# Reshaping a Three-Helix Binder for the Toxin VapC

The surface in question is a mostly helical patch on ribonuclease VapC, a bacterial enzyme best known as the toxin half of a toxin–antitoxin pair. Its middle is greasy, built from isoleucine, leucine, alanine and phenylalanine. Serines line one side, and lysine and glutamate supply charges around it. Over this patch lies a 66-residue minibinder, a small protein of three helices. Nothing described here has been made or assayed; the structures and the binding effects alike are computed.

Target, VapC: MILLDSSAWIEYFTKGPLSKEITHTIKSEEDILVPTIVIFEVYRKIKQLVSAEEGLIATAFLSSFDSIELTREIALSAADLSSEHHLGMADSFILATAQHHNALLITLDHDFIKIPGVKVLKRK

Starting binder: QSREVLEKRLEKFKRSFQEFKEGKASPDEVERDYKRFMALFRKSDDDELAKEARKLFVEYEKLKRQ

In the starting model, helix 2 of the binder runs past the target's A60, F61, S64 and F65. Y34 hydrogen-bonds to the backbone of A60 and packs on S64, M38 rests on F61 and S64, and R42 lies on F61 and F65 while hydrogen-bonding to S64. K43 forms a salt bridge with the target's E30. In the loop that follows, the backbone of S44 hydrogen-bonds to K27, and D45 pairs with the same lysine. Helix 3 adds R54, K55, F57 and V58, which cover the target's L56, I57, A60 and F61.

Each variant below is built on the current lead, the best design so far. A variant predicted to bind better becomes the lead; otherwise the lead stays unchanged.

## 1. R42→D, K43→T and R54→Y

The binder is altered by R42→D and K43→T in helix 2 and R54→Y in helix 3. Its predicted grip on the target is thereby greatly loosened, and the starting design remains the current lead. Before the change, R42 covers F61 and F65 and bonds to S64, K43 pairs with the target's E30, and R54 packs on I57 and F61. Afterwards the model settles on no reliable placement, so no new contacts can be read. Two positive charges vanish from helix 2, one of them facing a glutamate, which probably hurts, but the three replacements cannot be separated.

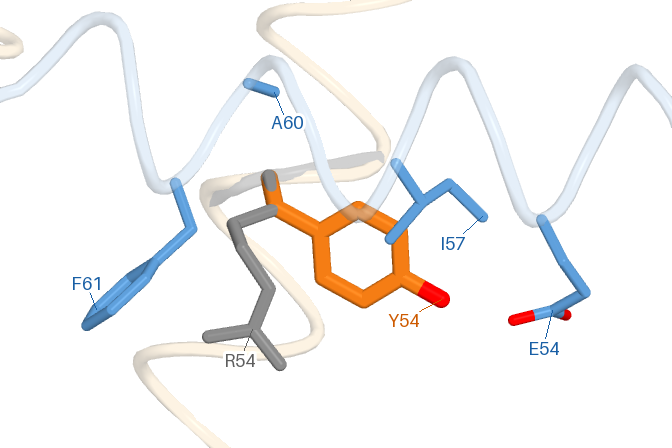
R54→Y in orange over the earlier gray arginine, laid onto the earlier design's pose, with the target's E54, I57, A60 and F61 in blue. In every panel, a dashed line is a polar contact in that particular model; the text goes by what most predictions agree on, which may be fewer bonds.

## 2. Y34→F, A50→G and K51→R

Against the target, the form with Y34→F in helix 2 and A50→G and K51→R in helix 3 is predicted to perform far better than the running best, and it becomes the current lead. F34 gives up the tyrosine's hydrogen bond to the backbone of A60 and its packing on S64, and packs on A60 instead. R51 gains a salt bridge with the target's E54, where K51 had no steady partner. G50, like A50, touches nothing steadily, and F57 loses its packing on A60. The new pairing of opposite charges may account for part of the gain, though the trio was not taken apart.

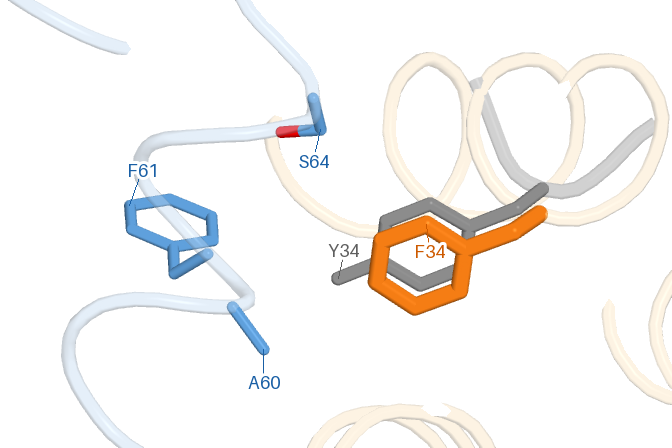
Y34→F beside the target's A60, F61 and S64.

## 3. R42→N, D45→Y and F57→M

With R42→N in helix 2, D45→Y in the loop and F57→M in helix 3, this binder is predicted to grip the target much worse, so the current lead stands. In the lead, R42 packs on F61 and F65, D45 forms a salt bridge with the target's K27, and F57 makes only light contact with A60 and S63. The variant's placement is too uncertain to show what replaces them. Tyrosine cannot offer K27 the negative charge of D45, a likely cost, but the other two replacements may matter as much.

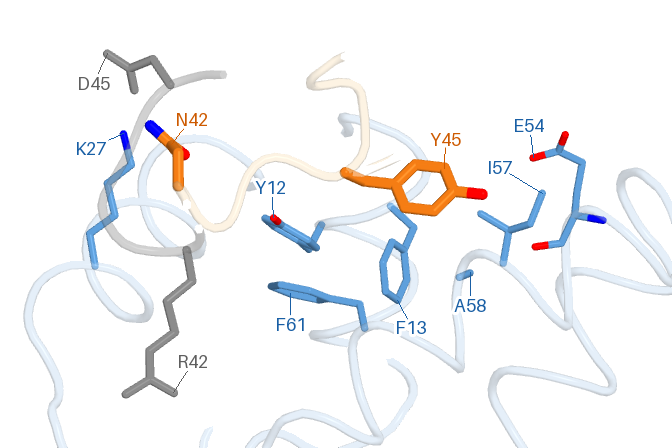
D45→Y and R42→N laid onto the earlier design's pose, near target residues including K27, E54, I57 and F61.

## 4. F41→Y, S44→A and R51→E

From what the model says, F41→Y in helix 2, S44→A in the loop and R51→E in helix 3 together likely diminish binding, and by a large margin; the lead does not change. Here the contacts can be compared. Y41 still packs on the target's F61, as F41 does, and A44 brushes K27 as lightly as S44. R51, however, gives up its salt bridge with E54, and E51 finds no steady partner. A glutamate facing a glutamate should repel, which makes this replacement the likeliest culprit, though not a proven one.

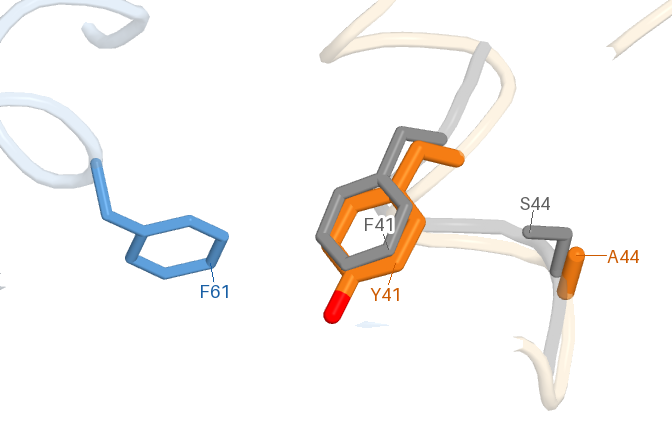
F41→Y and S44→A, with the target's F61.

## 5. F57→Y

After F57→Y in helix 3, the predicted affinity for the target is about the same, and the current lead is kept. Phenylalanine and tyrosine both make only light contact with the target's A60 and S63. The aromatic ring is preserved, and the added hydroxyl apparently neither helps nor costs much.

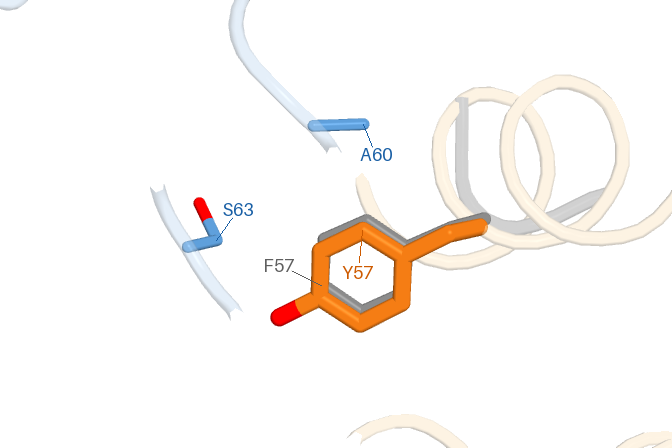
F57→Y near the target's A60 and S63.

## 6. K35→Q, R42→F and R51→K

The binder is altered by K35→Q and R42→F in helix 2 and R51→K in helix 3. Its grip on the target is, by prediction, greatly loosened, and the lead carries on unaltered. In the lead, K35 lightly touches S63 and S64, R42 packs on F61 and F65, and R51 holds E54 by a salt bridge. The variant yields no dependable pose. K51 keeps its positive charge while Q35 and F42 lose theirs, so the loss of charge in helix 2 may matter, but the model cannot divide the blame.

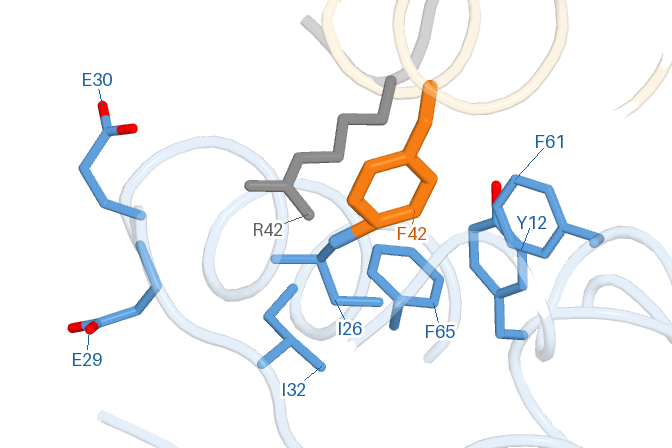
R42→F among target residues including I26, E29, E30, F61 and F65.

## 7. F34→N, K35→R and K55→R

Against the target, the form with F34→N and K35→R in helix 2 and K55→R in helix 3 is predicted to perform far worse than the running best, which therefore remains. F34 packs on the target's A60, K35 skims S63 and S64, and K55 packs on I57; where their successors lie is unclear. The arginines keep the lysines' charge, whereas N34 puts a polar group where a greasy ring met an alanine. That is the most drastic change of the three, and perhaps the most harmful.

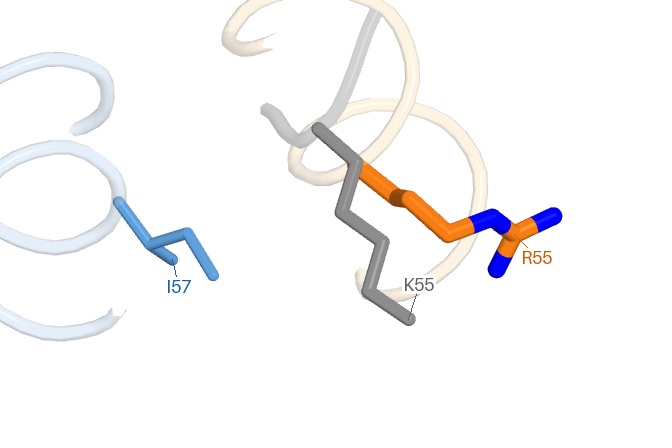
K55→R beside the target's I57.

## 8. V58→M

With V58→M in helix 3, this binder is predicted to grip the target much worse, and the current lead is retained. V58 packs on the target's L56 and I57. M58 still reaches L56 but exchanges I57 for E53, while F57 nearby gains packing on A60. Methionine is longer and more flexible than valine, and may fit this spot less snugly. The modest shift in contacts does not fully explain so large a drop.

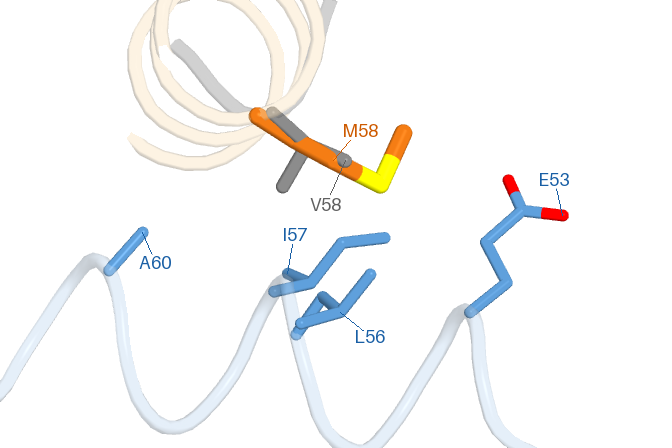
V58→M with the target's E53, L56, I57 and A60.

## 9. R42→L, V58→I and K62→S

From what the model says, R42→L in helix 2 with V58→I and K62→S in helix 3 likely diminishes binding severely, and the lead is unchanged. The lead's R42 lies on F61 and F65, V58 on L56 and I57, and K62 forms a salt bridge with the target's E53. No trustworthy arrangement emerges for the variant. Serine carries no charge to answer E53, and leucine none to replace that of R42; either loss could contribute.

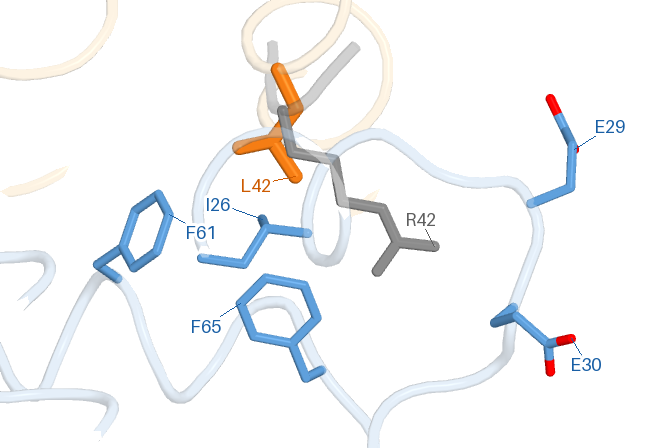
R42→L among the target's I26, E29, E30, F61 and F65.

## 10. K35→F

After K35→F in helix 2, the predicted affinity for the target is much lower, so the current lead stays. K35 makes only light contact with S63 and S64, yet this single replacement is enough to leave the model without a firm pose. A bulky, greasy ring is probably a poor neighbor for two polar serines.

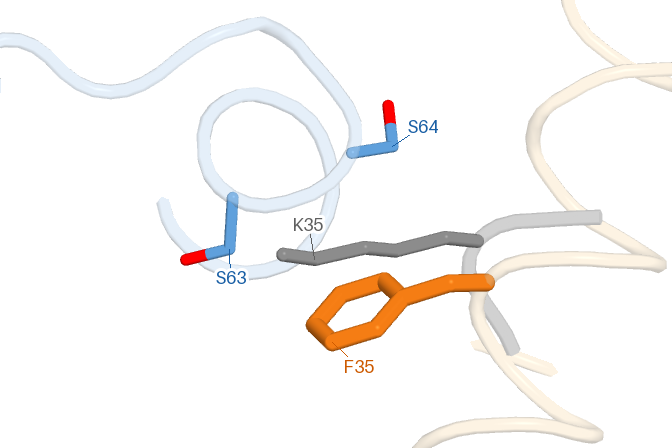
K35→F near the target's S63 and S64.

## 11. F34→L

The binder is altered by F34→L in helix 2. Its predicted grip on the target is thereby greatly loosened, and F34 stays in the lead. The phenylalanine packs on A60; the leucine's position cannot be read with confidence. Both side chains are hydrophobic, so greasiness alone seems insufficient here, and the flat aromatic ring probably matters.

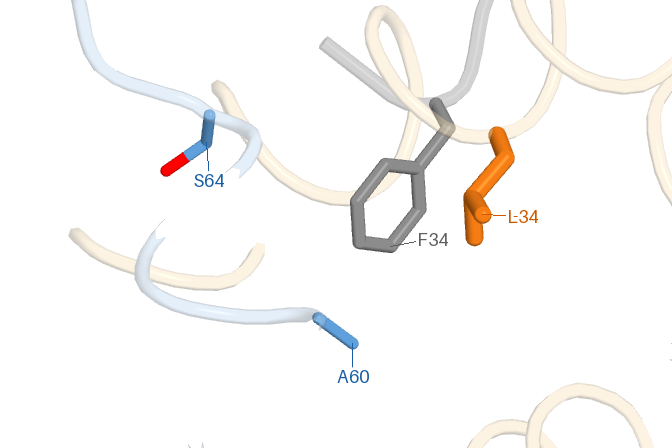
F34→L beside the target's A60 and S64.

## 12. R42→H, R54→M and K55→M

Against the target, the form with R42→H in helix 2 and R54→M and K55→M in helix 3 is predicted to perform on a par with the running best, which is kept. H42 still packs on F61 and F65 and adds a hydrogen bond to S64. M54 holds the same I57, A60 and F61 as R54, and M55 stays on I57. Elsewhere the backbone of S44 bonds to K27, and F57 packs on A60. These extra contacts bring no predicted gain, and the model does not show why.

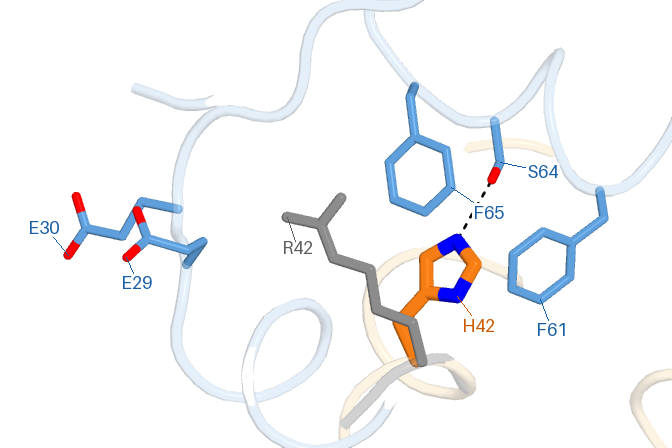
R42→H near the target's E29, E30, F61, S64 and F65.

## 13. R54→L

With R54→L in helix 3, this binder is predicted to grip the target better, and it becomes the current lead. L54 packs on the same three residues as R54: I57, A60 and F61. Around it, F34 moves its packing from A60 to S64, F57 now packs on A60, and F41 lets go of F61. An uncharged, greasy side chain probably suits this hydrophobic trio better than a charged one.

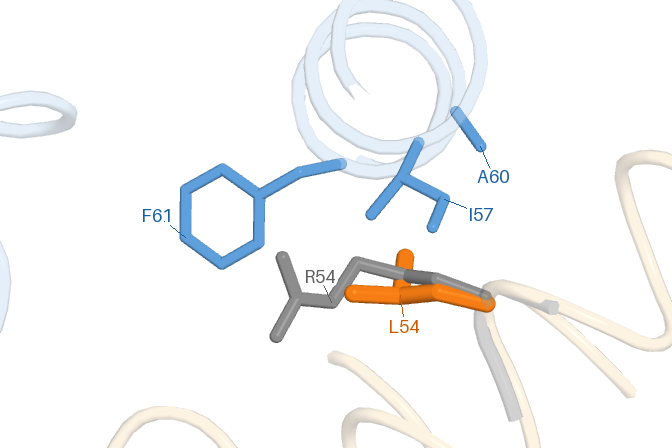
R54→L against the target's I57, A60 and F61.

## 14. K12→R

From what the model says, K12→R in helix 1 likely has no real effect on binding, and the lead remains as it is. Neither side chain has a steady contact with the target, and both are positively charged, so little change is to be expected.

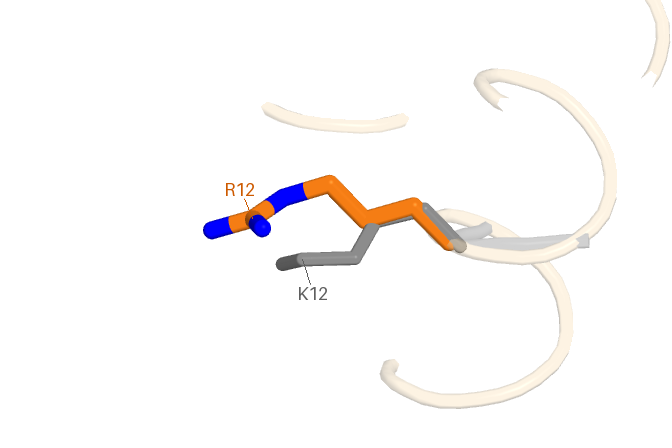
K12→R in helix 1, with no target residue close enough to be drawn.

## 15. R51→M, F57→L and V58→S

After R51→M, F57→L and V58→S, all in helix 3, the predicted affinity for the target is far lower, and the current lead holds. There, R51 pairs with E54, F57 packs on A60, and V58 covers L56 and I57. The variant has no pose firm enough to interpret. Methionine cannot form the salt bridge, and serine is a polar stand-in on a greasy surface; both probably cost something, in unknown shares.

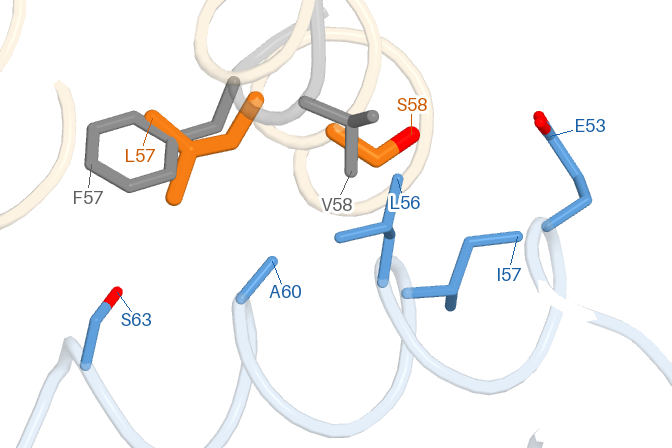
V58→S and F57→L near the target's E53, L56, I57, A60 and S63.

## 16. E11→A, F41→A and F57→Y

The binder is altered by E11→A in helix 1, F41→A in helix 2 and F57→Y in helix 3. Its predicted grip on the target is thereby tightened, and this variant becomes the current lead. Y57 packs on A60 just as F57 does, and positions 11 and 41 have no steady target contact before or after. The contacts therefore do not explain the gain. F57→Y alone made little difference in an earlier lead, but that background had R54 rather than L54.

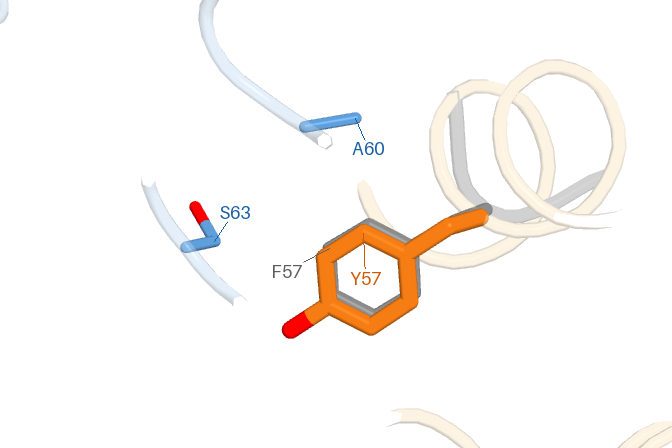
F57→Y beside the target's A60 and S63.

## 17. K35→R

Against the target, the K35→R form is predicted to perform on a par with the running best, and K35 is kept. Both side chains pack on S64, and R35 adds a hydrogen bond to the backbone of S63. The shared positive charge may explain why the two are nearly interchangeable; the added bond brings no clear predicted benefit.

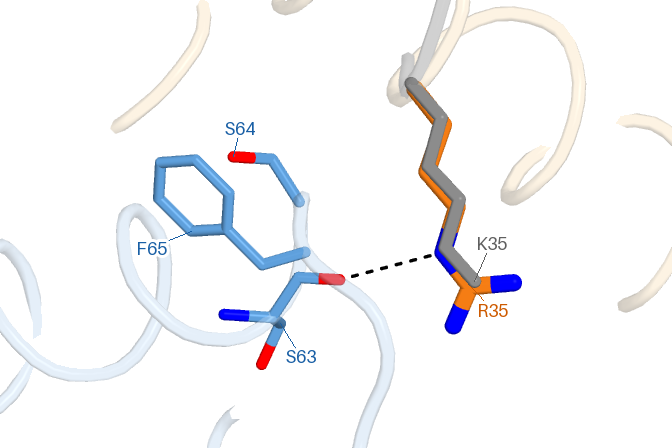
K35→R near the target's S63, S64 and F65.

## 18. K35→R, R42→E and K43→L

With K35→R, R42→E and K43→L, all in helix 2, this binder is predicted to grip the target much worse, and the lead is not replaced. R35 keeps S64 and gains a hydrogen bond to the backbone of F65 and a salt bridge with the target's D66, while F34 adds packing on S63. Against that, E42 loses the packing on F61 and the bond to S64, keeping only faint contact with K27 and F65, and L43 loses K43's hydrogen bond to the backbone of K27. Since K35→R alone is nearly neutral in this same lead, the harm probably comes from position 42, position 43 or both.

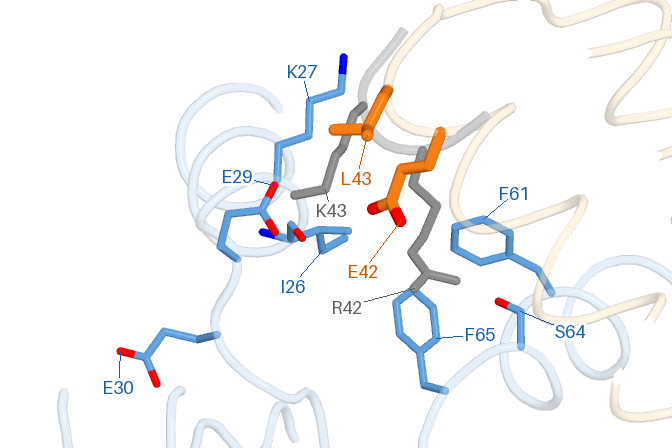
R42→E and K43→L among target residues including K27, F61, S64 and F65.

## 19. M38→L, R42→D and K55→H

From what the model says, M38→L and R42→D in helix 2 with K55→H in helix 3 likely diminish binding strongly, and the current lead stays in place. In it, M38 packs on F61 and S64, R42 covers F61 and F65 and bonds to S64, and K55 packs on I57. Their replacements have no clear placement. Turning a positive charge negative at position 42 is the sharpest chemical change and a plausible cause, but the other two are not excluded.

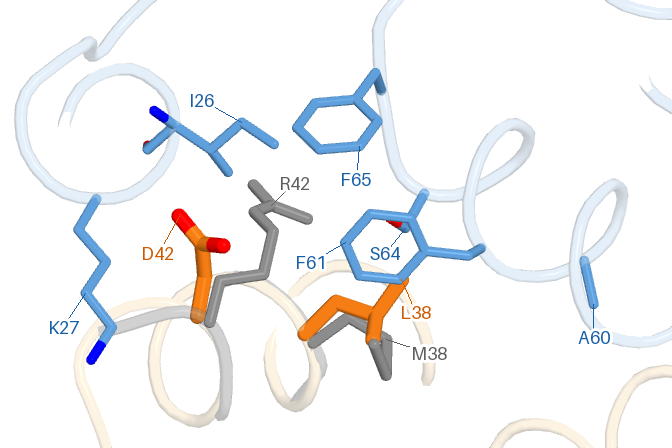
R42→D and M38→L laid onto the earlier design's pose, with the target's I26, K27, A60, F61, S64 and F65.

## The final design

The best design overall is the variant from section 16, predicted to bind far better than the starting binder.

Final binder: QSREVLEKRLAKFKRSFQEFKEGKASPDEVERDFKRFMALARKSDDDELGREALKLYVEYEKLKRQ

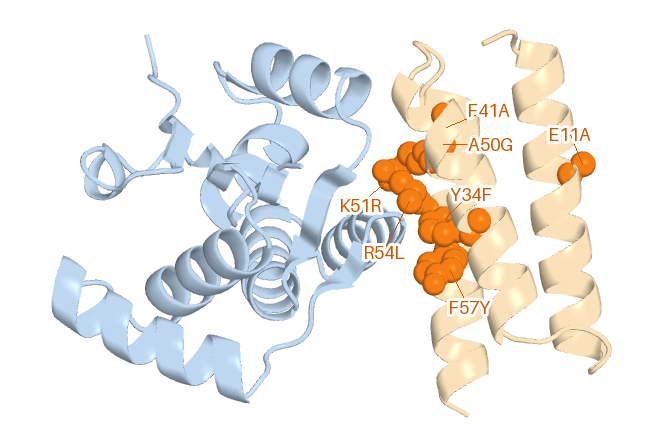
The whole final complex, target in pale blue and binder in pale orange, with the side chains that differ from the start shown as orange spheres.

## What this target wants from a binder

The predictions favor a greasy center ringed by well-placed charge. On helix 3, position 54 faces I57, A60 and F61 and favors leucine over arginine. Position 58 favors valine against L56 and I57: methionine alone is costly, and isoleucine and serine appear only in failing combinations. Position 57 accepts phenylalanine or tyrosine against A60.

On helix 2, position 34 favors phenylalanine, and leucine is a poor substitute. Position 35, beside the serines, takes lysine or arginine but not phenylalanine. Position 42 favors arginine, which can both lie on F61 and F65 and bond to S64. Histidine is tolerated there alongside two other changes, while aspartate, glutamate, asparagine, phenylalanine and leucine all occur in variants that fare badly, never alone. M38 packs on F61 and S64, and its one replacement, leucine, is likewise untested by itself.

Charge matters at the edges. R51 facing E54 and D45 facing K27 look worth keeping, as does K43, which bonds to the backbone of K27, though every loss at these positions comes in company. Position 55 keeps its packing on I57 with either lysine or methionine.

What to avoid, on these predictions, is a bulky ring beside the serines, a longer side chain in place of V58 and, with less certainty, negative charge at positions 42 and 51. A longer list of contacts is not itself a promise of tighter predicted binding.